Substitutions in a minibinder against CbiX

The target is the cobalamin (vitamin B12) biosynthesis protein CbiX from Actinoplanes.

Target sequence: MTGTLVAVAHGTRSAAGQAQIRELVGRVALRLPGVDVRLAYVDVQQPYVGDAVPRPGAVIVPLLLSTGYHVRVDIAEAAARTGAVVTAPLGPDPALVHSLRAGIAAGGSDAVVLAAAGSSDPGWRADVDRIAGQLGATVAYTSGAERRVPEVVAGLRDRGARRVTVAAYLLAEGLFYRSLHRAGADAVTPPLCAGPAVEDIVVARYLSTDLTTVPERL

Starting binder sequence: SERIRLMREQWEDFREQFRAYQRGELTAEDMDDYFNVLRGDIAYIRHAGADDPEMQALVAAYRAARRDPEASTPESEEALRKVLNRFLGLPD

Predicted complex (target, then binder):
């Protein structure tokens, strides 16, 4: 083993979500032979990130679609204690947009909703707006007070859309993903971690901070 | 500010969903996505006011409720609600 990758996710009680994240990390491990690939969590599931990062030389890859404050604090604390390097998170990234486009094309739609987790974070909302612009999609949120996914879908149908696809900007299974299937659309794209884009991003994040960023041995 | 308004909206939705959970209409698993949204807001607020005893109580209440929602009570949810509402400038 020549290095360590610690993939860090939100914990979940969803068996389907847990399996999807484990399968993703397994696919990453197959693409990085000789790397010690580990999965850790910020909460709910063990091991917690604070207990899972070896010293020294680990690279932490956040399995998150953006960098929120909780990601920066919890992961940064673990990195500071261990000397680990923290990469950029999974998104935003062109590979995720390409994955969403592929899902939309398979749906055969005349209207597209980009569904994302609700947030107060202006950076997240700007990223979602930008991605929606690239896709020609209307933004909807799975939480909060306005632009809820069923309301946005219904609005598009009222304006004449015959076939509506929800493009899911969600990493894995969970309540928010399941709720998209009840929003009145004709199709829902798969969770992002089910396709190859997320594993490609994780591998690229690791390799771009590779062992050449550790101190020179000579 | 717009950030504060959006936080209030996320918190109001969270409360509604947590009450649905308490009525058996949602599971602890279902609440994970809503806890993830709330976690982001609490972490931001903590960063802005880290050493305030009320903020420490908010963080502790969130962590307890996140780890074991089934042990949550109307009293513990009320404590979380009061602290968060006060910090966000919402009525008690």
């Amino acid at each position: 083993m020549t290095g360590t990758l610690v993939a860090v996710a939100h914990g979940t009680r969803s068996a389907a979500g847990q399996a999807q994240i484990r399968e993703l990390v397994g696919r990453v491990a197959l693409r990085l032979p000789g790397v010690d690939v580990r999965l850790a969590y910020v909460d709910v599931q063990q091991p917690y990130v604070g207990d899972a990062v070896p010293r020294p030389g680990a690279v932490i890859v956040p399995l998150l679609l953006s960098t929120g404050y909780h990601v920066r604090v919890d992961i940064a604390e673990a990195a500071a204690r261990t000397g680990a390097v923290v990469t950029a998170p999974l998104g935003p990234d062109p590979a995720l947009v390409h994955s969403l486009r592929a899902g939309i094309a398979a749906g055969g739609s005349d209207a597209v909703v980009l569904a994302a987790a609700g947030s107060s974070d202006p950076g997240w909302r700007a990223d979602v707006d930008r991605i929606a612009g690239q896709l020609g999609a209307t933004v909807a949120y799975t939480s909060g007070a306005e632009r809820r996914v069923p309301e946005v879908v219904a609005g598009l149908r009222d304006r004449g859309a015959r076939r509506v696809t929800v493009a899911a900007y969600l990493l894995a299974e969970g309540l928010f993903y399941r709720s998209l299937h009840r929003a009145g659309a004709d199709a829902v794209t798969p969770p992002l971690c089910a396709g190859p884009a997320v594993e490609d991003i994780v591998v690229a994040r690791y390799l771009s901070t590779d062992l050449t960023t550790v101190p020179e041995r000579l | 500010s717009e950030r504060i308004r959006l936080m209030r909206e996320q918190w109001e939705d969270f409360r509604e969903q947590f009450r649905a959970y308490q009525r058996g209409e949602l599971t602890a698993e279902d609440m994970d996505d809503y806890f993830n949204v709330l976690r982001g807001d609490i972490a931001y607020i903590r960063h802005a006011g880290a050493d305030d005893p009320e903020m420490q109580a908010l963080v502790a209440a969130y962590r307890a409720a996140r780890r074991d929602p089934e042990a949550s009570t109307p009293e513990s949810e009320e404590a979380l609600r009061k602290v968060l509402n006060r910090f966000l400038g919402l009525p008690d």

Every structure here, and every gain, loss or lack of change in binding, is computed rather than measured.

Design 1. If the binder acquires R39H, the complex is predicted to be more stable. Arg39, in the binder's second helix, forms salt bridges with target Asp43 and Asp74 and lies against His70. The smaller histidine only grazes target Asp43 and Tyr69, while binder Arg46 gains a salt bridge to target Glu77. The new pairing may compensate for those lost, or arginine may simply fit poorly here. This design becomes the reference.

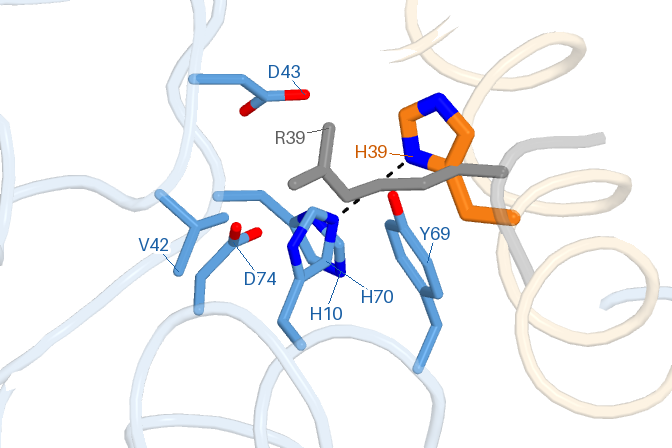
R39H near target Asp43, Tyr69, His70 and Asp74, with the old side chain gray, the new one orange and target residues blue. Here and below, any dashes link polar atoms that lie close in one sampled model; only those that persist from model to model count as bonds in the text.

Design 2. Our model suggests that Y34N hinders recognition of the target. Binder Tyr34, also in the second helix, rests against target Ser143, Leu175 and Phe176, whereas asparagine hardly reaches the latter two. A small polar side chain probably covers this largely hydrophobic patch less well than a ring. The reference stands.

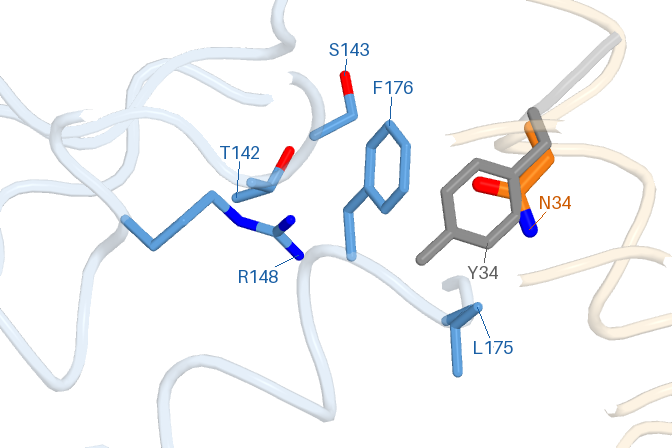
Y34N beside target Ser143, Leu175 and Phe176.

Design 3. In simulations, the variant with E9Y, D33V and D41H binds far less favorably than the reference and is discarded. No reliable pose emerges, so only the old contacts can be described. Binder Glu9 touches target Ala145, Asp33 hydrogen bonds to the backbone of target Leu175 and Phe176, and Asp41 hydrogen bonds to target Ser120. Valine's side chain cannot accept hydrogen bonds, a plausible cost, but any of the substitutions could be responsible.

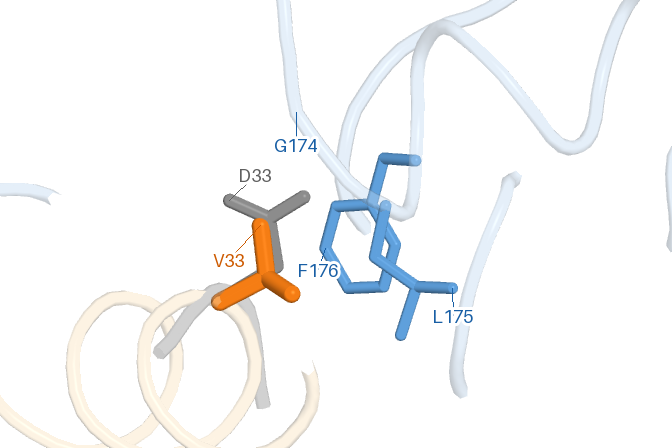
D33V beside target Gly174, Leu175 and Phe176.

Design 4. For Y34L, I42K and R46L together, the prediction is much worse binding. Binder Leu34 still meets target Leu175 and Phe176 but loses Ser143. Leu46 gives up arginine's contact with target Val73 and its salt bridge to Glu77, while position 42 has no consistent target contact in either form. Losing the ring may matter, as in design 2, though it is not tested alone here. None is kept.

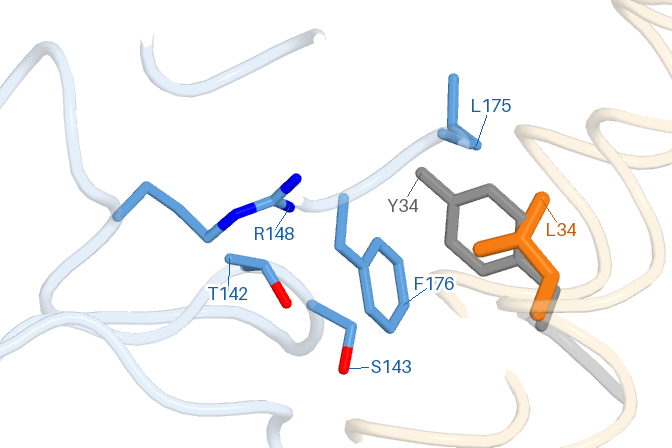
Y34L with target Ser143, Leu175 and Phe176.

Design 5. The Y44D variant shows sharply reduced predicted binding and is set aside. Binder Tyr44 touches target Tyr69 in the starting design, though not consistently in the reference. Aspartate just brushes that ring, and binder Arg3 loses contact with target Asp121. These small changes hardly explain so large a drop; a charge may be poorly tolerated in place of the aromatic ring.

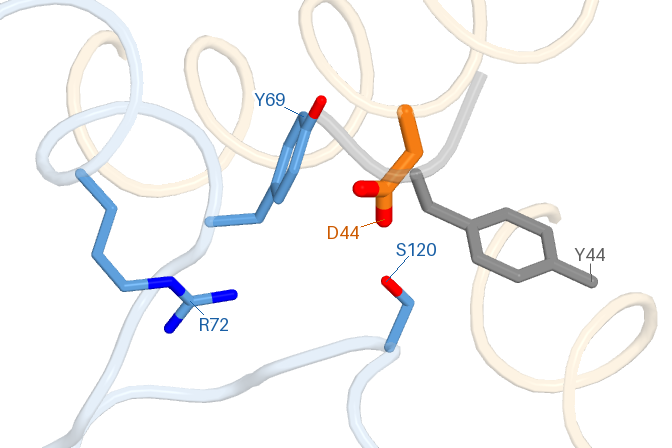
Y44D near target Tyr69, Arg72 and Ser120.

Design 6. Combining G40A, I42E and S72R likely disfavors complex formation strongly. Binder Gly40 only skims target Tyr69, whereas alanine lies against His70. Position 42 stays out of regular contact, and Arg72, in a binder loop, grazes target Arg13. Crowding at position 40 or a charge replacing Ile42 could be costly, but the contacts do not settle it. The reference is unchanged.

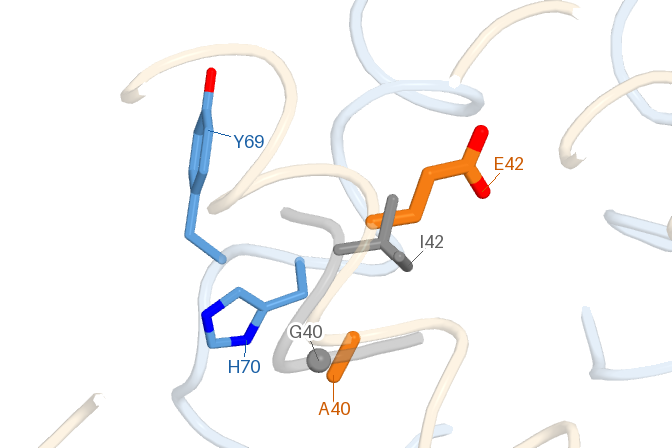
G40A and I42E with target Tyr69 and His70.

Design 7. With Q10A, V37N and R63V, the complex is expected to be about as stable as before. Gln10, in the binder's first helix, touches target Gly118 and Ser119 and hydrogen bonds to Ser143; alanine does neither. Binder Asn37, however, keeps valine's contact with target Phe176 and adds hydrogen bonds to Ser143 and the Gly118 backbone, perhaps standing in for the glutamine. Binder position 63 trades salt bridges with target Asp74 and Glu77 for contact with Val73. The set is not adopted.

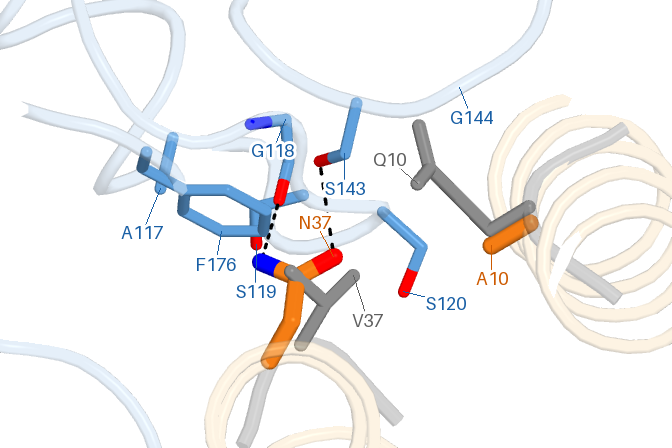
V37N and Q10A among target Gly118, Ser119, Ser143 and Phe176.

Design 8. The model suggests that L6I, G49M and P74E jointly enhance recognition of the target. Ile6, in the binder's first helix, lies against target Ser120 and Arg125 just as leucine does, and binder positions 49 and 74 have no lasting target contact before or after. Binder Gln10 shifts its packing from target Ser119 to Ser143, while Arg3 and Met7 lose some contact with target Ser120. The contacts give no clear reason for the gain, and no substitution can be credited alone. All three enter the new reference.

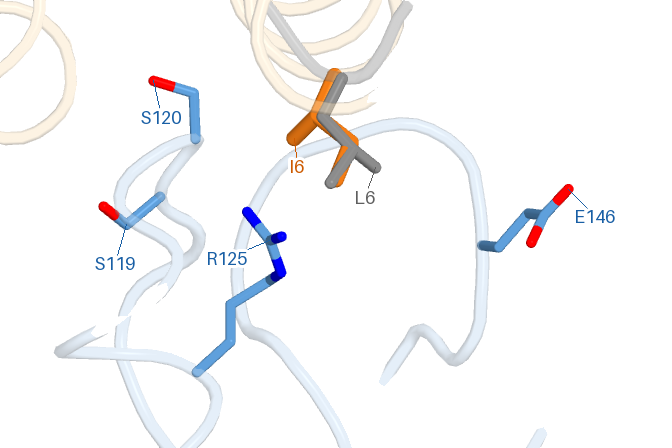
L6I beside target Ser119, Ser120, Arg125 and Glu146.

Design 9. When simulated, the variant with R3K, R46Q and R63E binds about as favorably as the reference, which is retained. Binder Lys3 preserves the hydrogen bond to target Ser120 but loses Asp121 and Pro122. Binder positions 46 and 63 forfeit their salt bridges to target Glu77, and Glu63 faces a like charge in target Asp74, its former partner. Binder Arg67 now pairs with that aspartate, which may soften the loss.

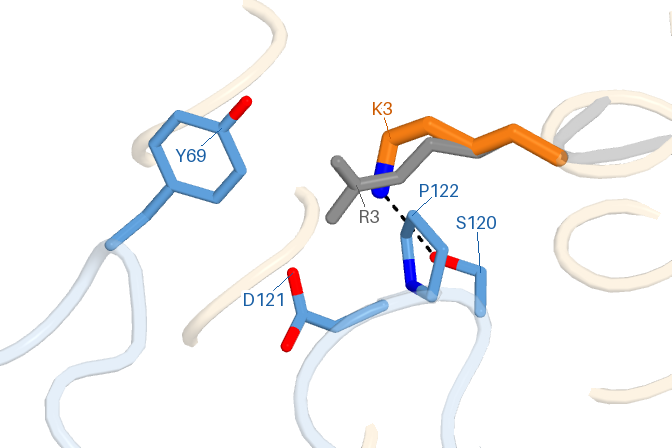
R3K near target Ser120, Asp121 and Pro122.

Design 10. For H39E, the predicted verdict is no real difference, and histidine stays. Binder His39 lies against target His70 in the current reference. Glutamate touches target His10 instead, and binder Asn36 gains a hydrogen bond to that same residue. The site apparently accepts a negative charge despite the nearby target Asp43.

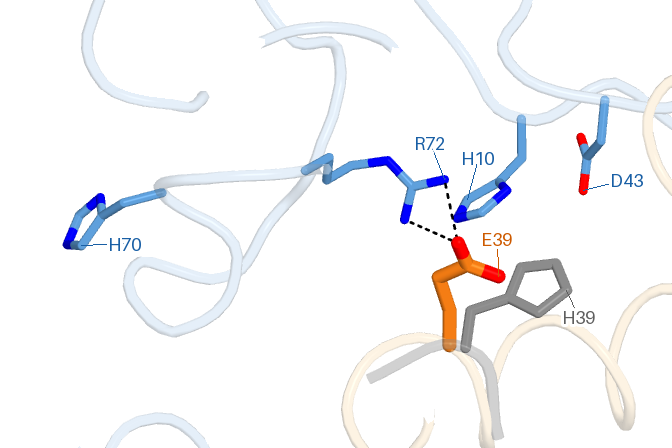
H39E among target His10, Asp43 and His70.

Design 11. The variant with Y34F, R46A and L84M shows essentially unchanged predicted binding and is not carried forward. Binder Phe34 reproduces tyrosine's contacts with target Ser143, Leu175 and Phe176. Ala46 drops the salt bridge to target Glu77, and position 84, in the binder's fourth helix, remains out of contact. Read alongside designs 2 and 4, this suggests that position 34 needs its ring more than its hydroxyl.

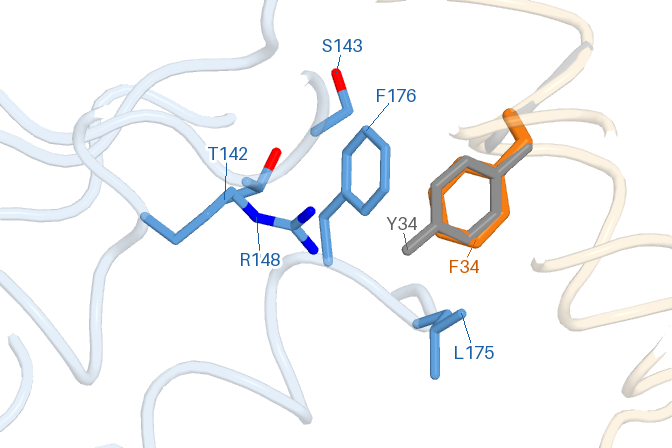
Y34F against target Ser143, Leu175 and Phe176.

Design 12. Together, R3S, Q10T and D32R likely disfavor complex formation by a wide margin. Binder Asp32 forms a salt bridge and a backbone hydrogen bond with target Arg13; arginine loses both and sets one positive charge against another. Binder Ser3 keeps only a hydrogen bond to the target Ser120 backbone, and Thr10 loses target Gly118 and Ser143. Repulsion is a reasonable suspect, but the first helix also loses much of its contact. All are rejected.

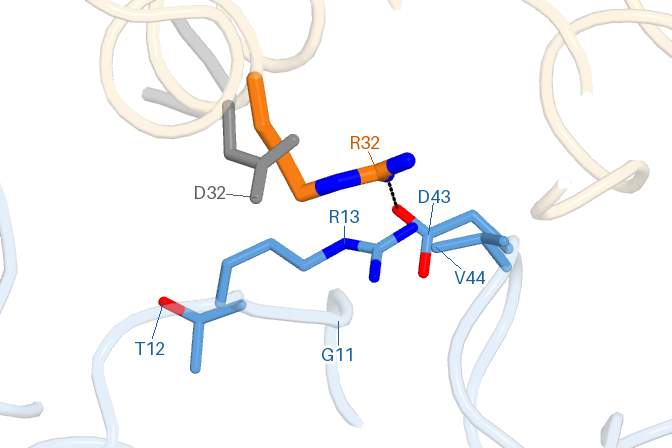
D32R beside target Gly11, Thr12 and Arg13.

Design 13. Should the binder acquire A20F, the modelled complex is about as stable as before. Neither side chain at this first-helix position makes regular target contact, so the added ring presumably has nothing on the target to cover. Alanine is retained.

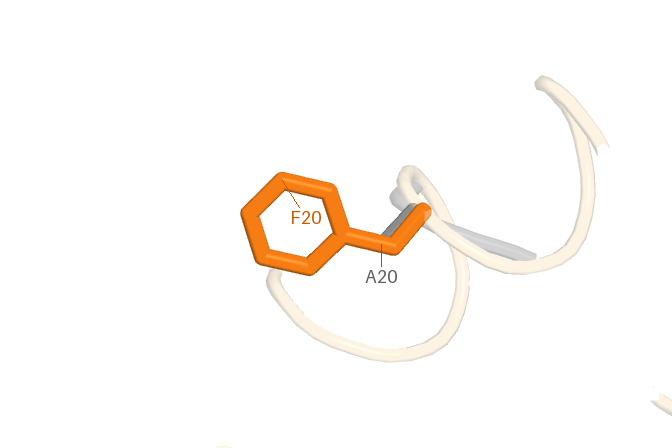
A20F, with no target residue close enough to be drawn.

Design 14. Our model suggests that M7Q, Q10G and D30Q greatly hinder recognition of the target. Binder Gln7 touches target Ser120 more than methionine does, but Gly10 loses target Gly118 and Ser143, and glycine tends to destabilize helices. Binder Gln30 keeps target Leu175 yet loses the salt bridge to Arg178, as does its neighbor Glu29. The penalty may come from either site or both. The reference stands.

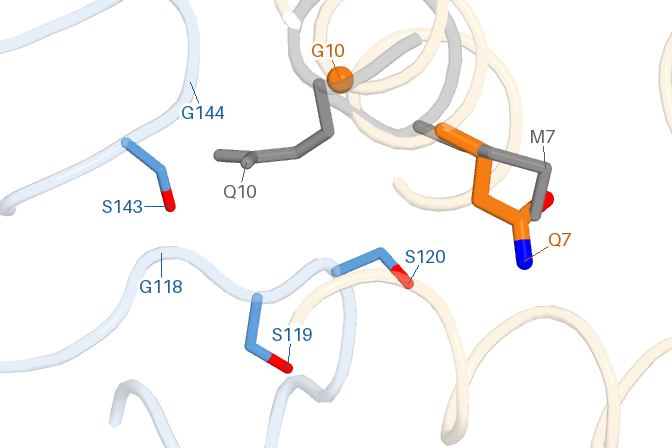
Q10G and M7Q near target Gly118, Ser120 and Ser143.

Design 15. In simulations, the E29D variant binds about as favorably as the reference and does not replace it. Like glutamate, Asp29 in the binder's second helix touches target Arg13 and Ser14. The shorter side chain gives up both a salt bridge to target Arg178 and an unfavorable approach to Glu173, effects that may cancel.

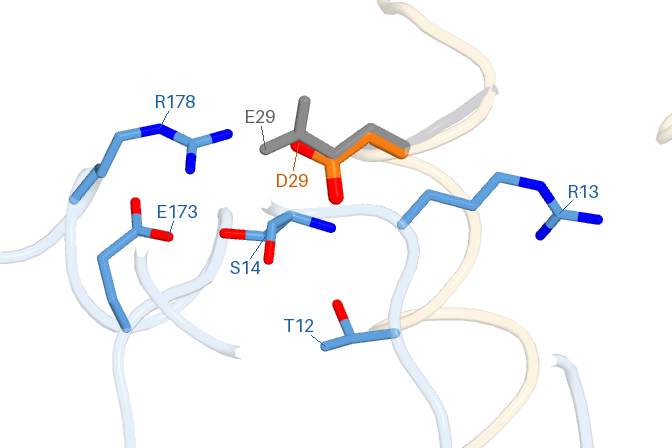
E29D among target Arg13, Ser14, Glu173 and Arg178.

Design 16. For H39L, the computed result is no appreciable difference, so His39 remains. Leucine takes over the contact with target His70, while binder Arg63 exchanges its salt bridge to target Glu77 for one to Asp43. Since histidine, glutamate and leucine fare alike, the gain in design 1 may owe more to removing arginine than to adding histidine.

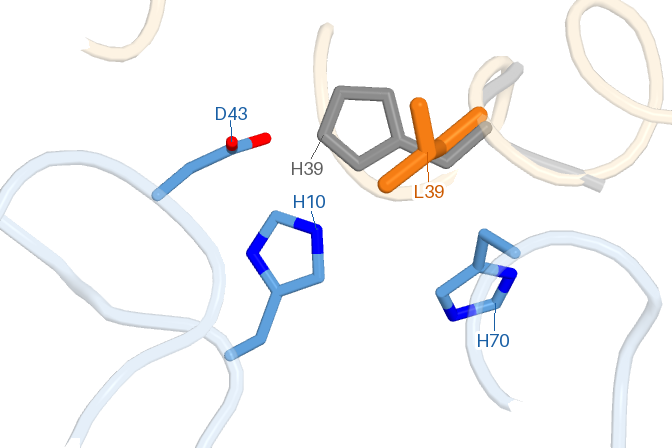
H39L near target His10, Asp43 and His70.

Design 17. The E29R variant shows roughly unchanged predicted binding and is not kept. Binder Arg29 still touches target Arg13 and Ser14 but cannot pair with Arg178. Tolerance of a full charge reversal suggests that this salt bridge contributes little overall.

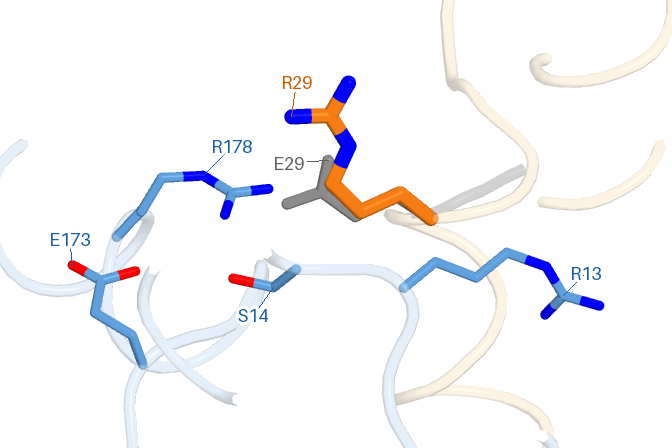
E29R with target Arg13, Ser14, Glu173 and Arg178.

The best binder overall is design 8, which carries L6I, R39H, G49M and P74E and is predicted to bind far better than the starting design.

Final binder sequence: SERIRIMREQWEDFREQFRAYQRGELTAEDMDDYFNVLHGDIAYIRHAMADDPEMQALVAAYRAARRDPEASTEESEEALRKVLNRFLGLPD

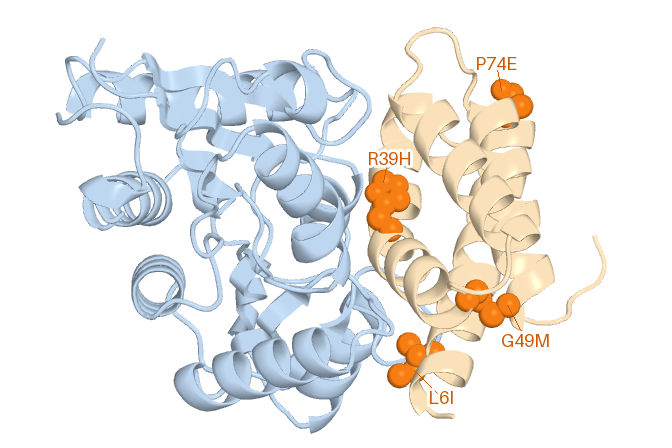
The final complex, with the target pale blue, the binder pale orange and side chains that differ from the start as orange spheres.

Against this target, the predictions favor an aromatic ring at binder position 34, covering target Ser143, Leu175 and Phe176, and tyrosine over aspartate at position 44, beside target Tyr69. At position 39 they favor histidine over arginine, with glutamate and leucine serving about as well as histidine. Ile6, Met49 and Glu74 are favored as a group.

Evidence from combined substitutions, which is less certain, supports keeping the binder's acidic residues: Asp30 for target Arg178, Asp32 for target Arg13, Asp33 for the backbone of target Leu175 and Phe176, and Asp41 for target Ser120. It also supports a hydrogen-bonding amide near target Ser143, supplied by binder Gln10 or perhaps Asn37, and a long basic side chain at position 3. Binder positions 20 and 29 appear permissive, as do 46 and 63 in some combinations.

The predictions argue most directly against asparagine at binder position 34, aspartate at 44 and arginine at 39. More tentatively, they discourage a positive charge facing target Arg13 from position 32, glycine at 10 and a charged replacement for Ile42.